The target is a DUF551 domain-containing protein from Coprococcus.

Target sequence: MSNGWIPTTERLPDQREFIESYVQSAYAAEFLVTIEGADKATTLYYSQTGVWFDEQREPYKVVAWMPLPERYKG

Starting antibody Fv, with heavy and light chains each numbered sequentially: VH: EVQLVESGGGLVQPGRSLRLSCTASGFDISKSFIDWVRQAPGKGLEWVAEIISNDNAVHTEYAESVKGRFTISRDDSKSIVYLQMNSLRTEDTALYYCTRLGSTRRGPSGEEKKSVWGKGTTVTVSS VL: DIQMTQSPSSVSASVGDRVTITCRASQSVRSNLNWYQQKPGKAPKLLIYKASSLYSGVPSRFSGSGSGTDFTLTISSLQPEDFASYFCQQHFGYPFTFGGGTKVEME

Structure prediction before any mutation:
């Protein structure tokens, strides 16, 4: 039933998950997310202080998240 | 109608403090980002600080030259973003703009995002 | 920090001329590059975002190109109101940084 998605109401990324997903240029972690009201999943940055934002620094309300999958290694 | 208006600049001695205000209208600062950018006389632009807000959660970043001395914050009830500048130095002399730096017309929903700059407020730090 | 090197620092041009301004990043900024226009005593105005997207209300004679490290702003036929300074700015990584500017002035 979970299909890998973690509702933000259950929990937010912890420190290990943050470090494992960290993007130096953004000073933030990056996750696959479902934005409230959006039709499609996307990616967002997640700050150490709990702010979800895009590459244009617009903040969003996130209802679920999960780690990005490994890149394709063909 | 998105507008940003800076205030609070002035002449101060090195080592003193000054608080700049950026009054925002036409959007909700509790669900936005705002930057301070400065321009020394006859010089280029320098990014100073950013606040990204999602309701009660905030994220702040600072240029290395001001880290530890400047603090960016907000007051939602007044729709104001502040830049508290402590331990001012002569090299902080500049015209200070508040802006939505790098704003674009696209978010995930395709909503147009307005670019806006204030007119700036001058800070002069000299003996 | 990502250094933005802008050239030329100034150009003398006439109305109708094609003007090309370049900006080079010290490391890839992908397409996270903006171009601004600034007139004396005025705040900057956004012209181009995402390297090549024209901001709303900006005349079509302005265009941007490039990705990664090398970027170009072009004014296809200079108009009297285009005499100003132009700046590139990256927002790929903190701290956000600007080019040194290009002053376009009347010959």
């Amino acid at each position: 039933m979970s299909n890998g998605w973690i509702p933000t109401t259950e929990r937010l990324p912890d420190q290990r998950e943050f470090i494992e997903s960290y993007v130096q240029s953004a000073y933030a972690a990056e996750f696959l997310v479902t934005i409230e009201g959006a039709d499609k999943a996307t990616t967002l940055y997640y700050s150490q202080t709990g702010v979800w934002f895009d590459e244009q620094r617009e903040p969003y309300k996130v209802v679920a998240w999960m780690p990005l999958p490994e890149r394709y290694k063909g | 109608e998105v507008q940003l208006v800076e205030s609070g600049g002035g002449l101060v001695q090195p080592g003193r403090s000054l608080r700049l205000s950026c009054t925002a209208s036409g959007f909700d600062i509790s669900k936005s980002f705002i930057d301070w950018v400065r321009q020394a006389p006859g010089k280029g632009l320098e990014w100073v600080a950013e606040i990204i807000s999602n309701d009660n959660a905030v994220h702040t970043e600072y240029a290395e030259s001001v880290k530890g001395r400047f603090t960016i914050s907000r007051d939602d009830s007044k729709s104001i973003v502040y830049l508290q500048m402590n331990s001012l130095r002569t090299e902080d002399t500049a015209l200070y703009y508040c802006t939505r730096l790098g704003s674009t017309r696209r978010g995930p929903s395709g909503e147009e995002k307005k670019s806006v700059w204030g007119k700036g407020t001058t800070v002069t730090v000299s003996s | 920090d990502i250094q933005m090197t802008q050239s030329p620092s100034s150009v003398s041009a006439s109305v109708g001329d094609r003007v090309t301004i370049t900006c080079r990043a010290s490391q890839s900024v992908r397409s996270n590059l903006n171009w601004y226009q600034q007139k004396p005593g005025k705040a900057p105005k956004l012209l181009i975002y995402k390297a090549s997207s024209l901001y709303s209300g900006v005349p079509s004679r302005f265009s941007g190109s490039g990705s990664g490290t090398d970027f170009t702003l072009t004014i296809s036929s200079l108009q009297p109101e285009d005499f100003a300074s132009y700046f590139c700015q990256q927002h790929f990584g903190y701290p956000f940084t600007f080019g040194g500017g290009t002053k376009v002035e009347m010959e």

All structures and binding outcomes described here are computed, and none has been measured.

The first trial combines heavy K31V with light H91L, and predicted affinity falls sharply. In the starting design, heavy Lys31 only grazes target Pro59, and light His91 lies at the edge of the target's Glu55–Arg57 stretch. The variant cannot be placed reliably on the target, a loss these faint contacts do not explain. The starting design remains the incumbent, the best so far.

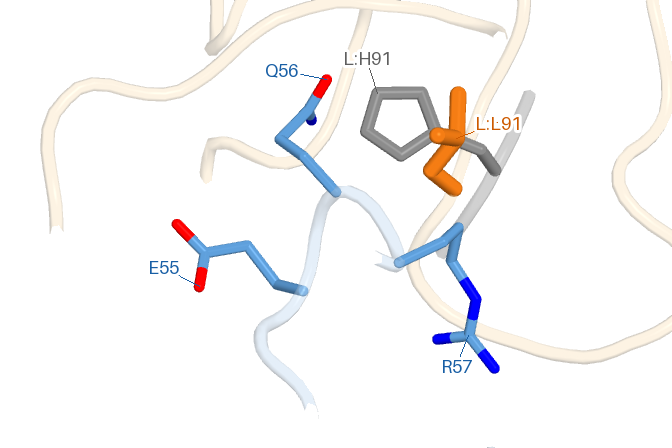
Light H91L beside target Glu55, Gln56 and Arg57, with the old side chain gray, the new one orange and target residues blue. The close-ups each come from a single predicted structure, whose polar contacts are dashed; the description keeps to bonds found in a majority of the models.

Heavy F33Y/I52V is predicted to impair binding severely. Heavy Phe33 rests against target Arg57 and Glu58, while heavy Ile52 fits against target Val51, Phe53, Arg57 and Pro59. No dependable binding geometry emerges for the variant. Valine may underfill that largely hydrophobic patch, or the added hydroxyl may crowd position 33.

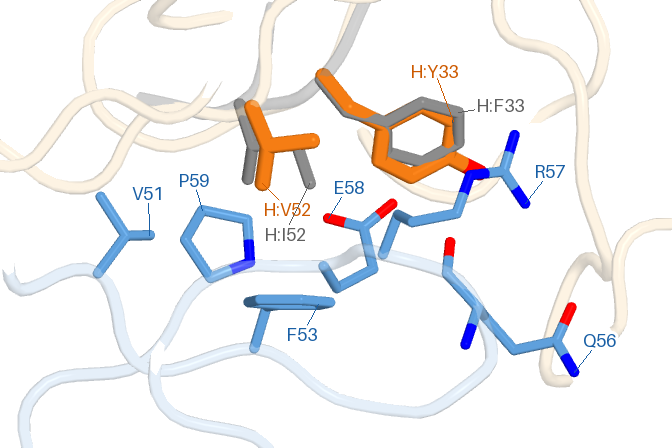
Heavy F33Y/I52V overlaid on the incumbent's pose, near target Val51, Phe53, Arg57 and Pro59.

With heavy V58Y and light K50E, the modelled interface deteriorates greatly, leaving the binder's position uncertain. Heavy Val58 makes a backbone hydrogen bond to target Thr49, and light Lys50 brushes target Gln56. Tyrosine could in principle keep that bond, so its bulk, or the new negative charge near an acidic target loop, is a more plausible cause.

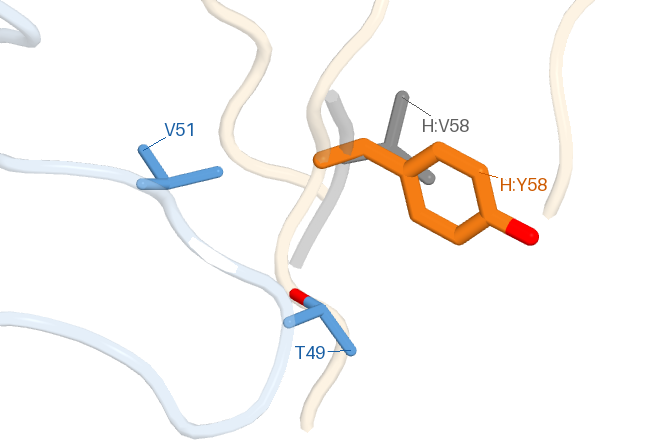
Heavy V58Y with target Thr49 and Val51.

Heavy E50Q/H59Q makes predicted affinity fall steeply. In the incumbent, heavy Glu50 forms a salt bridge with target Arg57, and heavy His59 lies against target Ser47 and Val51. The glutamines remove a charge and a ring, but without a reliable complex neither loss can be singled out.

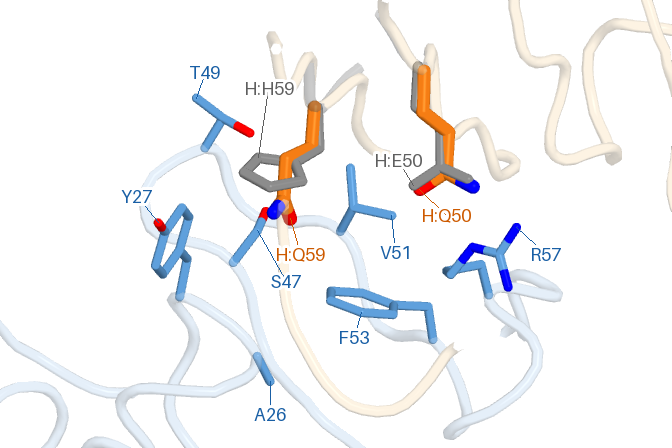
Heavy E50Q/H59Q overlaid on the incumbent's pose, near target Ser47, Val51 and Arg57.

Pairing heavy D35K with light Y94F is predicted to impair binding. Heavy Asp35 forms a salt bridge with target Arg57, whereas lysine, whose charge may be unwelcome there, finds no steady partner. Light Phe94 keeps the backbone hydrogen bond to target Ser25 and the packing against Tyr27, but trades Ala26 for Arg57. The salt bridge from heavy Arg100 to target Glu58 also disappears.

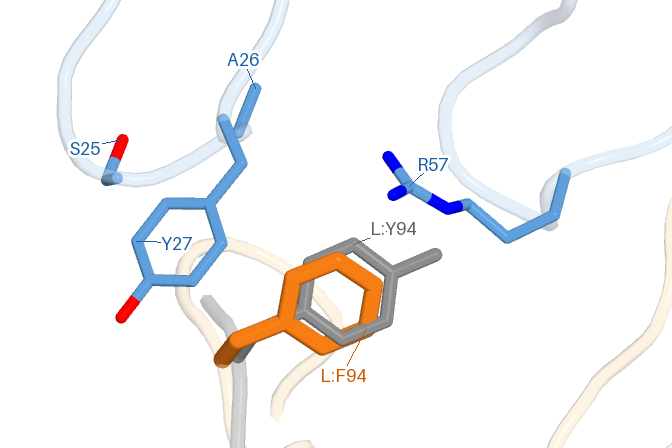
Light Y94F with target Ser25, Ala26, Tyr27 and Arg57.

The next trial joins heavy F33S to light N32F, and the modelled interface improves. Heavy Ser33 still touches target Arg57 and now hydrogen-bonds to its backbone, which a small hydroxyl side chain can approach closely. Light Phe32 packs against target Glu55, which asparagine scarcely reached. Heavy Arg106 gains a salt bridge to target Glu55 and a hydrogen bond to the target's Thr43 backbone, although heavy Asp35 loses its salt bridge. Either replacement may drive the gain, and both pass into the new incumbent.

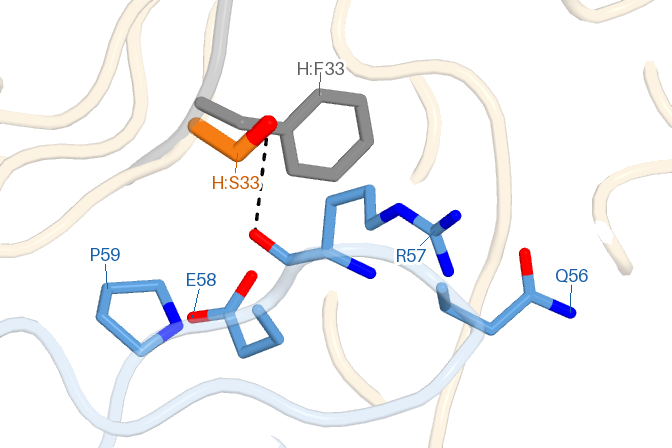
Heavy F33S with target Gln56, Arg57, Glu58 and Pro59.

Under heavy R106T/K113G, predicted affinity falls. Heavy Arg106 and Lys113, both in CDR-H3, pair with target Glu55 and Glu58 respectively, and the arginine also lies along target Asp54 and Tyr60. Neither threonine nor glycine holds a lasting contact, suggesting that this acidic surface suits long, positively charged side chains.

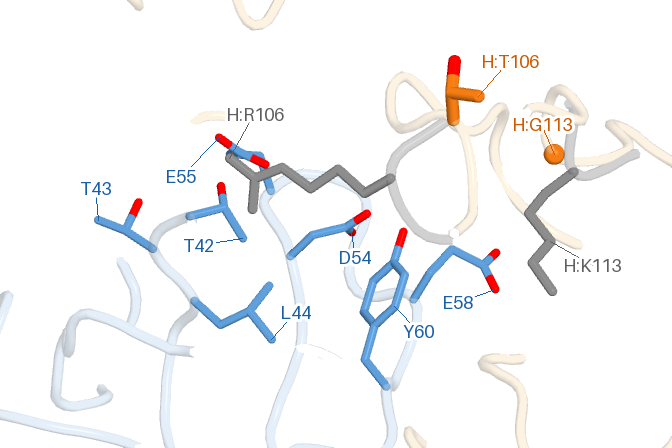
Heavy R106T/K113G with target Thr43, Asp54, Glu55, Glu58 and Tyr60.

Heavy I52A with light F32R is predicted to impair binding greatly, and no credible complex results. Alanine lacks the reach of heavy Ile52 toward target Val51, Phe53 and Pro59. Light Arg32 could in principle pair with target Glu55, but it gives up the ring packed there. Lost packing at either site is a plausible explanation.

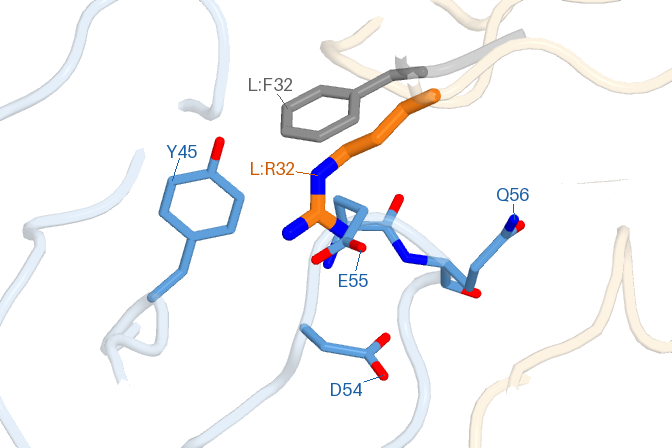
Light F32R overlaid on the incumbent's pose, near target Tyr45, Asp54, Glu55 and Gln56.

For heavy S53G/R106Y, the modelled interface deteriorates severely, with no settled orientation. Heavy Ser53 hardly meets target Pro59, though glycine might loosen CDR-H2. Tyrosine cannot reproduce the salt bridge from heavy Arg106 to target Glu55, so the result is again consistent with a role for that charge.

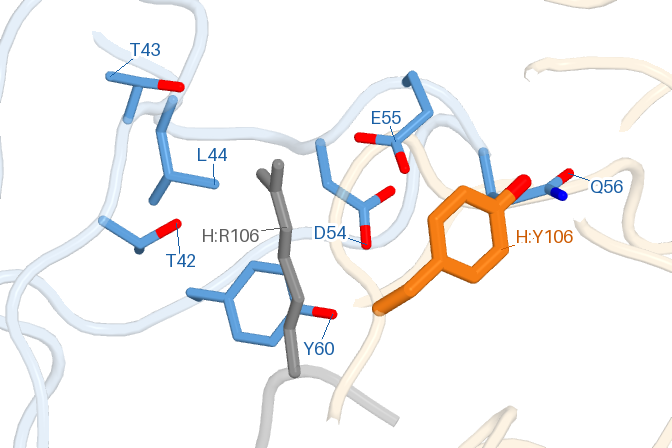
Heavy R106Y overlaid on the incumbent's pose, near target Thr43, Asp54, Glu55 and Tyr60.

Heavy S33M/I52A brings a large fall in predicted affinity. Methionine lacks the hydroxyl that heavy Ser33 offers the backbone of target Arg57, and alanine again shortens the hydrophobic side chain at heavy position 52. Neither variant containing I52A can be positioned with confidence, which casts suspicion on that replacement without isolating it.

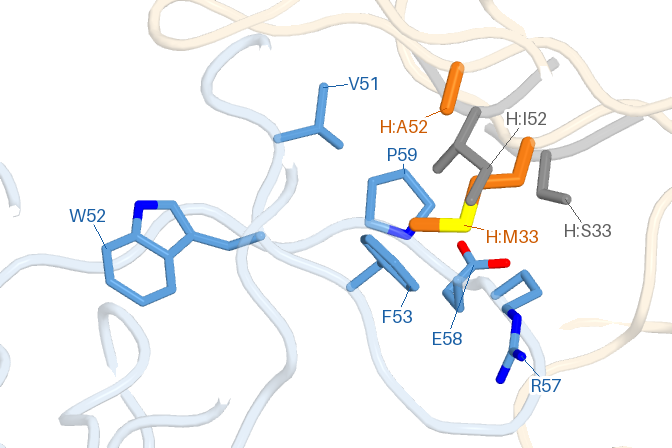
Heavy S33M/I52A overlaid on the incumbent's pose, near target Val51, Phe53, Arg57 and Pro59.

Light K50R/F96Y is predicted to impair binding heavily. In the incumbent, light Lys50 forms a salt bridge with target Glu55, and light Phe96 sits against target Arg57. Both replacements are conservative, yet the variant has no reliable placement. There may be little room for the extra hydroxyl or the broader charged group, but the contacts do not settle this.

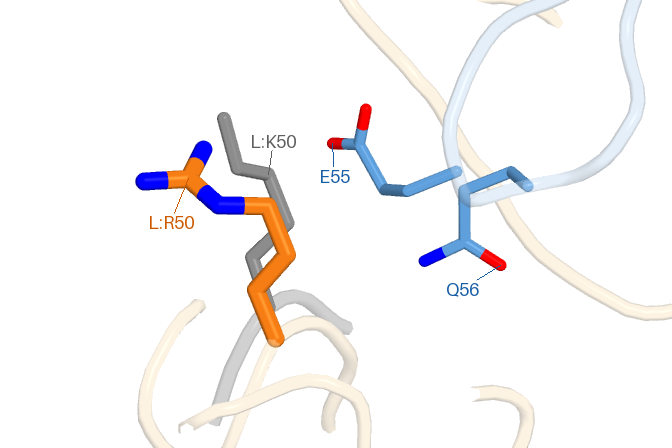
Light K50R with target Glu55 and Gln56.

When heavy S32P/S33N is introduced, the modelled interface deteriorates. Heavy position 32 stays peripheral as proline. Heavy Asn33 still lies against target Arg57 but lacks serine's hydrogen bond to its backbone. New contacts elsewhere, including heavy Ala57 against target Gly50, do not compensate, perhaps because of that missing bond or because proline constrains CDR-H1.

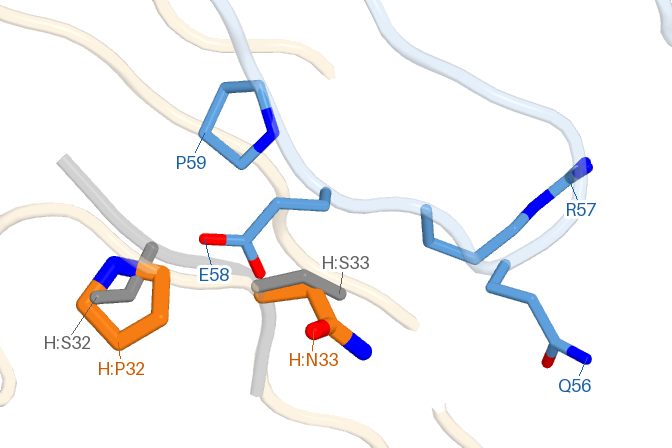
Heavy S32P/S33N with target Gln56, Arg57, Glu58 and Pro59.

With light F32Y/Y94W, predicted affinity rises, and the variant becomes the incumbent. Light Tyr32 preserves the aromatic packing against target Glu55. Light Trp94 keeps the backbone bond to target Ser25 and the contact with Tyr27, while giving up Ala26 and Arg57. Elsewhere, heavy Asn54 gains a hydrogen bond to the backbone of target Trp52, and heavy Pro108 reaches target Ala38. The replaced residues add no contacts themselves, so the benefit may be indirect.

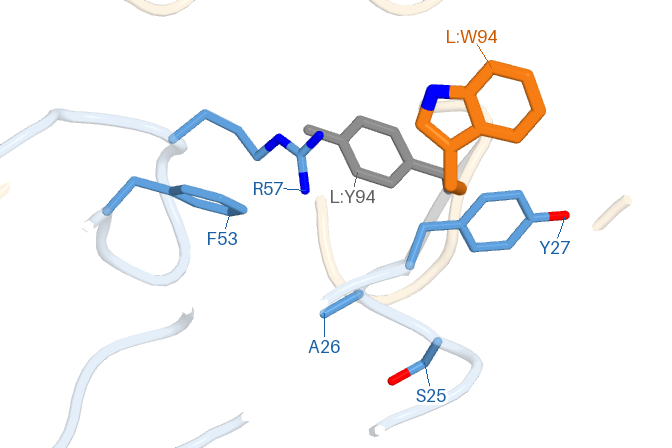
Light Y94W with target Ser25, Ala26, Tyr27, Phe53 and Arg57.

Heavy S103T together with light W94Y is predicted to improve binding, and both are carried forward. Heavy Thr103 keeps serine's backbone hydrogen bond to target Gln56. The restored light Tyr94 again packs against target Ala26 and Arg57 and hydrogen-bonds to the latter, as the backbone of light His91 now does too. These gains may outweigh the lost salt bridges of heavy Glu50 and light Lys50. Since tryptophan also appears in a favorable pair, tyrosine alone cannot be credited.

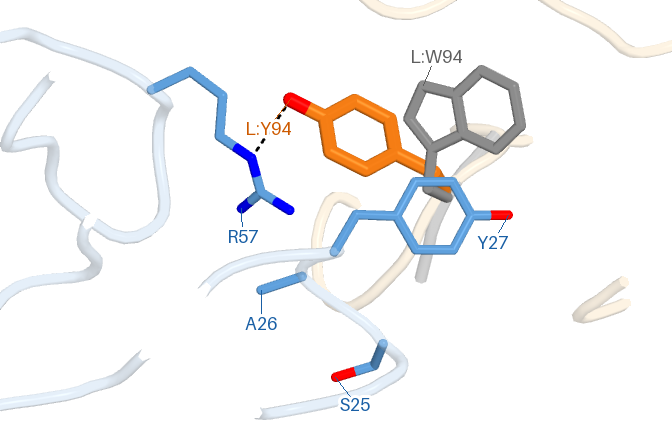
Light W94Y with target Ser25, Ala26, Tyr27 and Arg57.

A trial of heavy R100H with light N34T sees predicted affinity fall sharply. Heavy Arg100 forms a salt bridge with target Glu58, and light Asn34 hydrogen-bonds to target Gln56. Histidine is shorter and mostly neutral, and threonine reaches less far than asparagine. Both links could therefore break, although no trustworthy complex is available to show it.

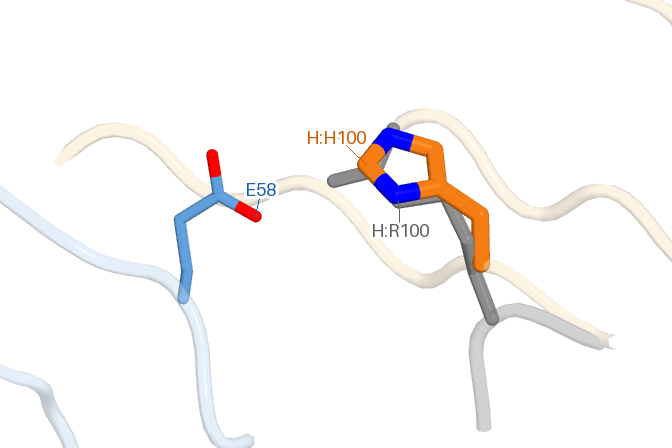
Heavy R100H with target Glu58.

On introducing heavy S53D/G102P, the modelled interface deteriorates greatly. Heavy Asp53, like serine, only skims target Pro59. Heavy Pro102 makes a backbone hydrogen bond to target Gln56, which glycine hardly touched, but heavy Thr103 loses its own. Also gone are the links from heavy Arg100 to target Glu58 and from heavy Asn54 to target Tyr60. Proline may reshape CDR-H3, though the added negative charge could contribute.

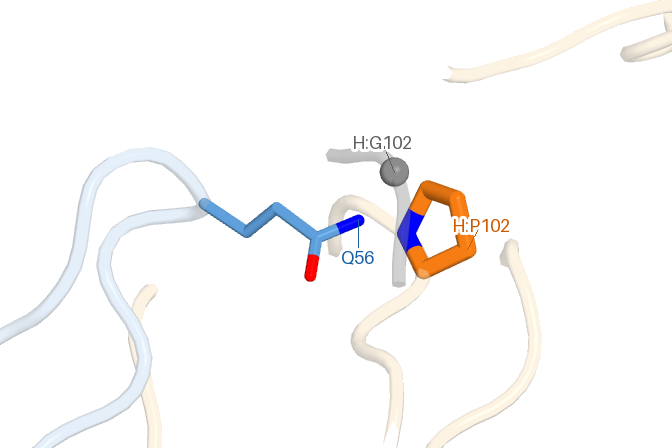
Heavy G102P with target Gln56.

Heavy S32R/S33I is predicted to impair binding severely, leaving no well-defined complex. Heavy Ser32 makes only glancing contact with target Pro59, whereas heavy Ser33 bonds to the backbone of target Arg57. Isoleucine's branched, nonpolar side chain cannot supply that bond, and the bulky arginine next to it may add strain.

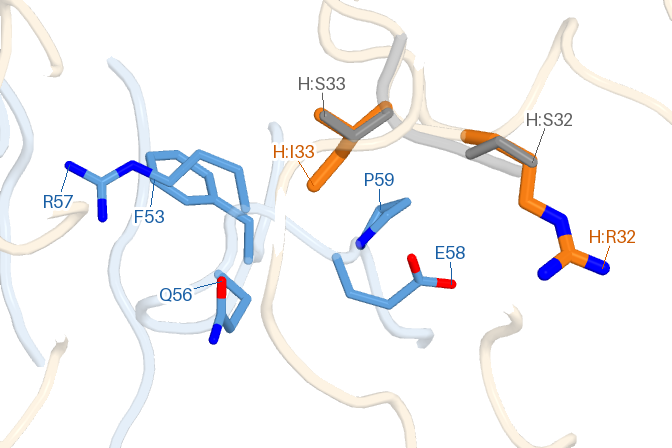
Heavy S32R/S33I overlaid on the incumbent's pose, near target Arg57, Glu58 and Pro59.

With heavy T104K and light H91Q, predicted affinity falls. Heavy Thr104 hydrogen-bonds to target Asp54 and nestles against Asp54, Gln56 and Glu58, while lysine makes only a backbone bond to Gln56. Light His91 by now hydrogen-bonds to target Glu55, Gln56 and Arg57, which glutamine merely brushes. The heavy Glu50 salt bridge returns, but that of heavy Arg100 is lost. A close polar fit appears to matter more here than extra positive charge.

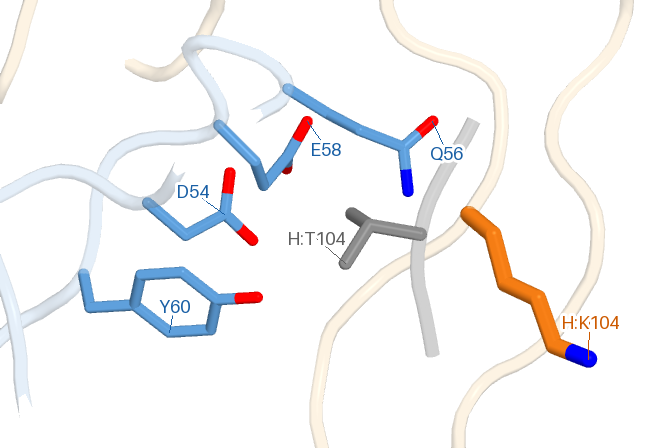
Heavy T104K with target Asp54, Gln56, Glu58 and Tyr60.

The best design overall differs from the start by heavy F33S/S103T and light N32Y. Its interface is modelled with confidence, and its predicted binding is far better than that of the starting design.

Its sequence: VH: EVQLVESGGGLVQPGRSLRLSCTASGFDISKSSIDWVRQAPGKGLEWVAEIISNDNAVHTEYAESVKGRFTISRDDSKSIVYLQMNSLRTEDTALYYCTRLGTTRRGPSGEEKKSVWGKGTTVTVSS VL: DIQMTQSPSSVSASVGDRVTITCRASQSVRSYLNWYQQKPGKAPKLLIYKASSLYSGVPSRFSGSGSGTDFTLTISSLQPEDFASYFCQQHFGYPFTFGGGTKVEME

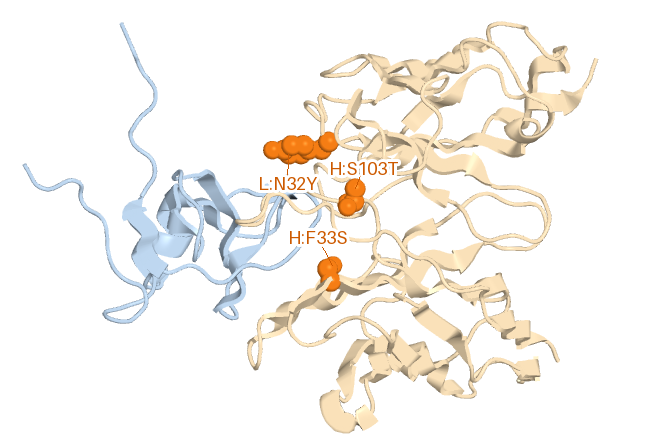
The whole final complex, with the target pale blue, the binder pale orange and side chains that differ from the start as orange spheres.

The predictions favor a binder that surrounds the target's Asp54–Tyr60 loop, although paired replacements leave each single-position preference an inference. Target Arg57 is central, held by a small hydrogen-bonding serine at heavy 33, by heavy Glu50 and by aromatic rings at light 94 and 96. The light 94 residue also ties the binder to target Ser25–Tyr27. Target Glu55 and Glu58 suit long basic side chains at heavy 100, 106 and 113, with a ring at light 32 against Glu55. Target Asp54 and Gln56 suit the compact polar groups of heavy Thr104, light Asn34 and light His91, and the target's Val51, Phe53 and Pro59 patch suits the hydrophobic bulk of heavy Ile52.

The same predictions weigh against shrinking heavy Ile52, enlarging heavy Ser33, removing the contacting CDR-H3 charges, putting lysine at heavy 35 or 104, and putting proline at heavy 32 or 102. Even conservative replacements around target Arg57 call for caution.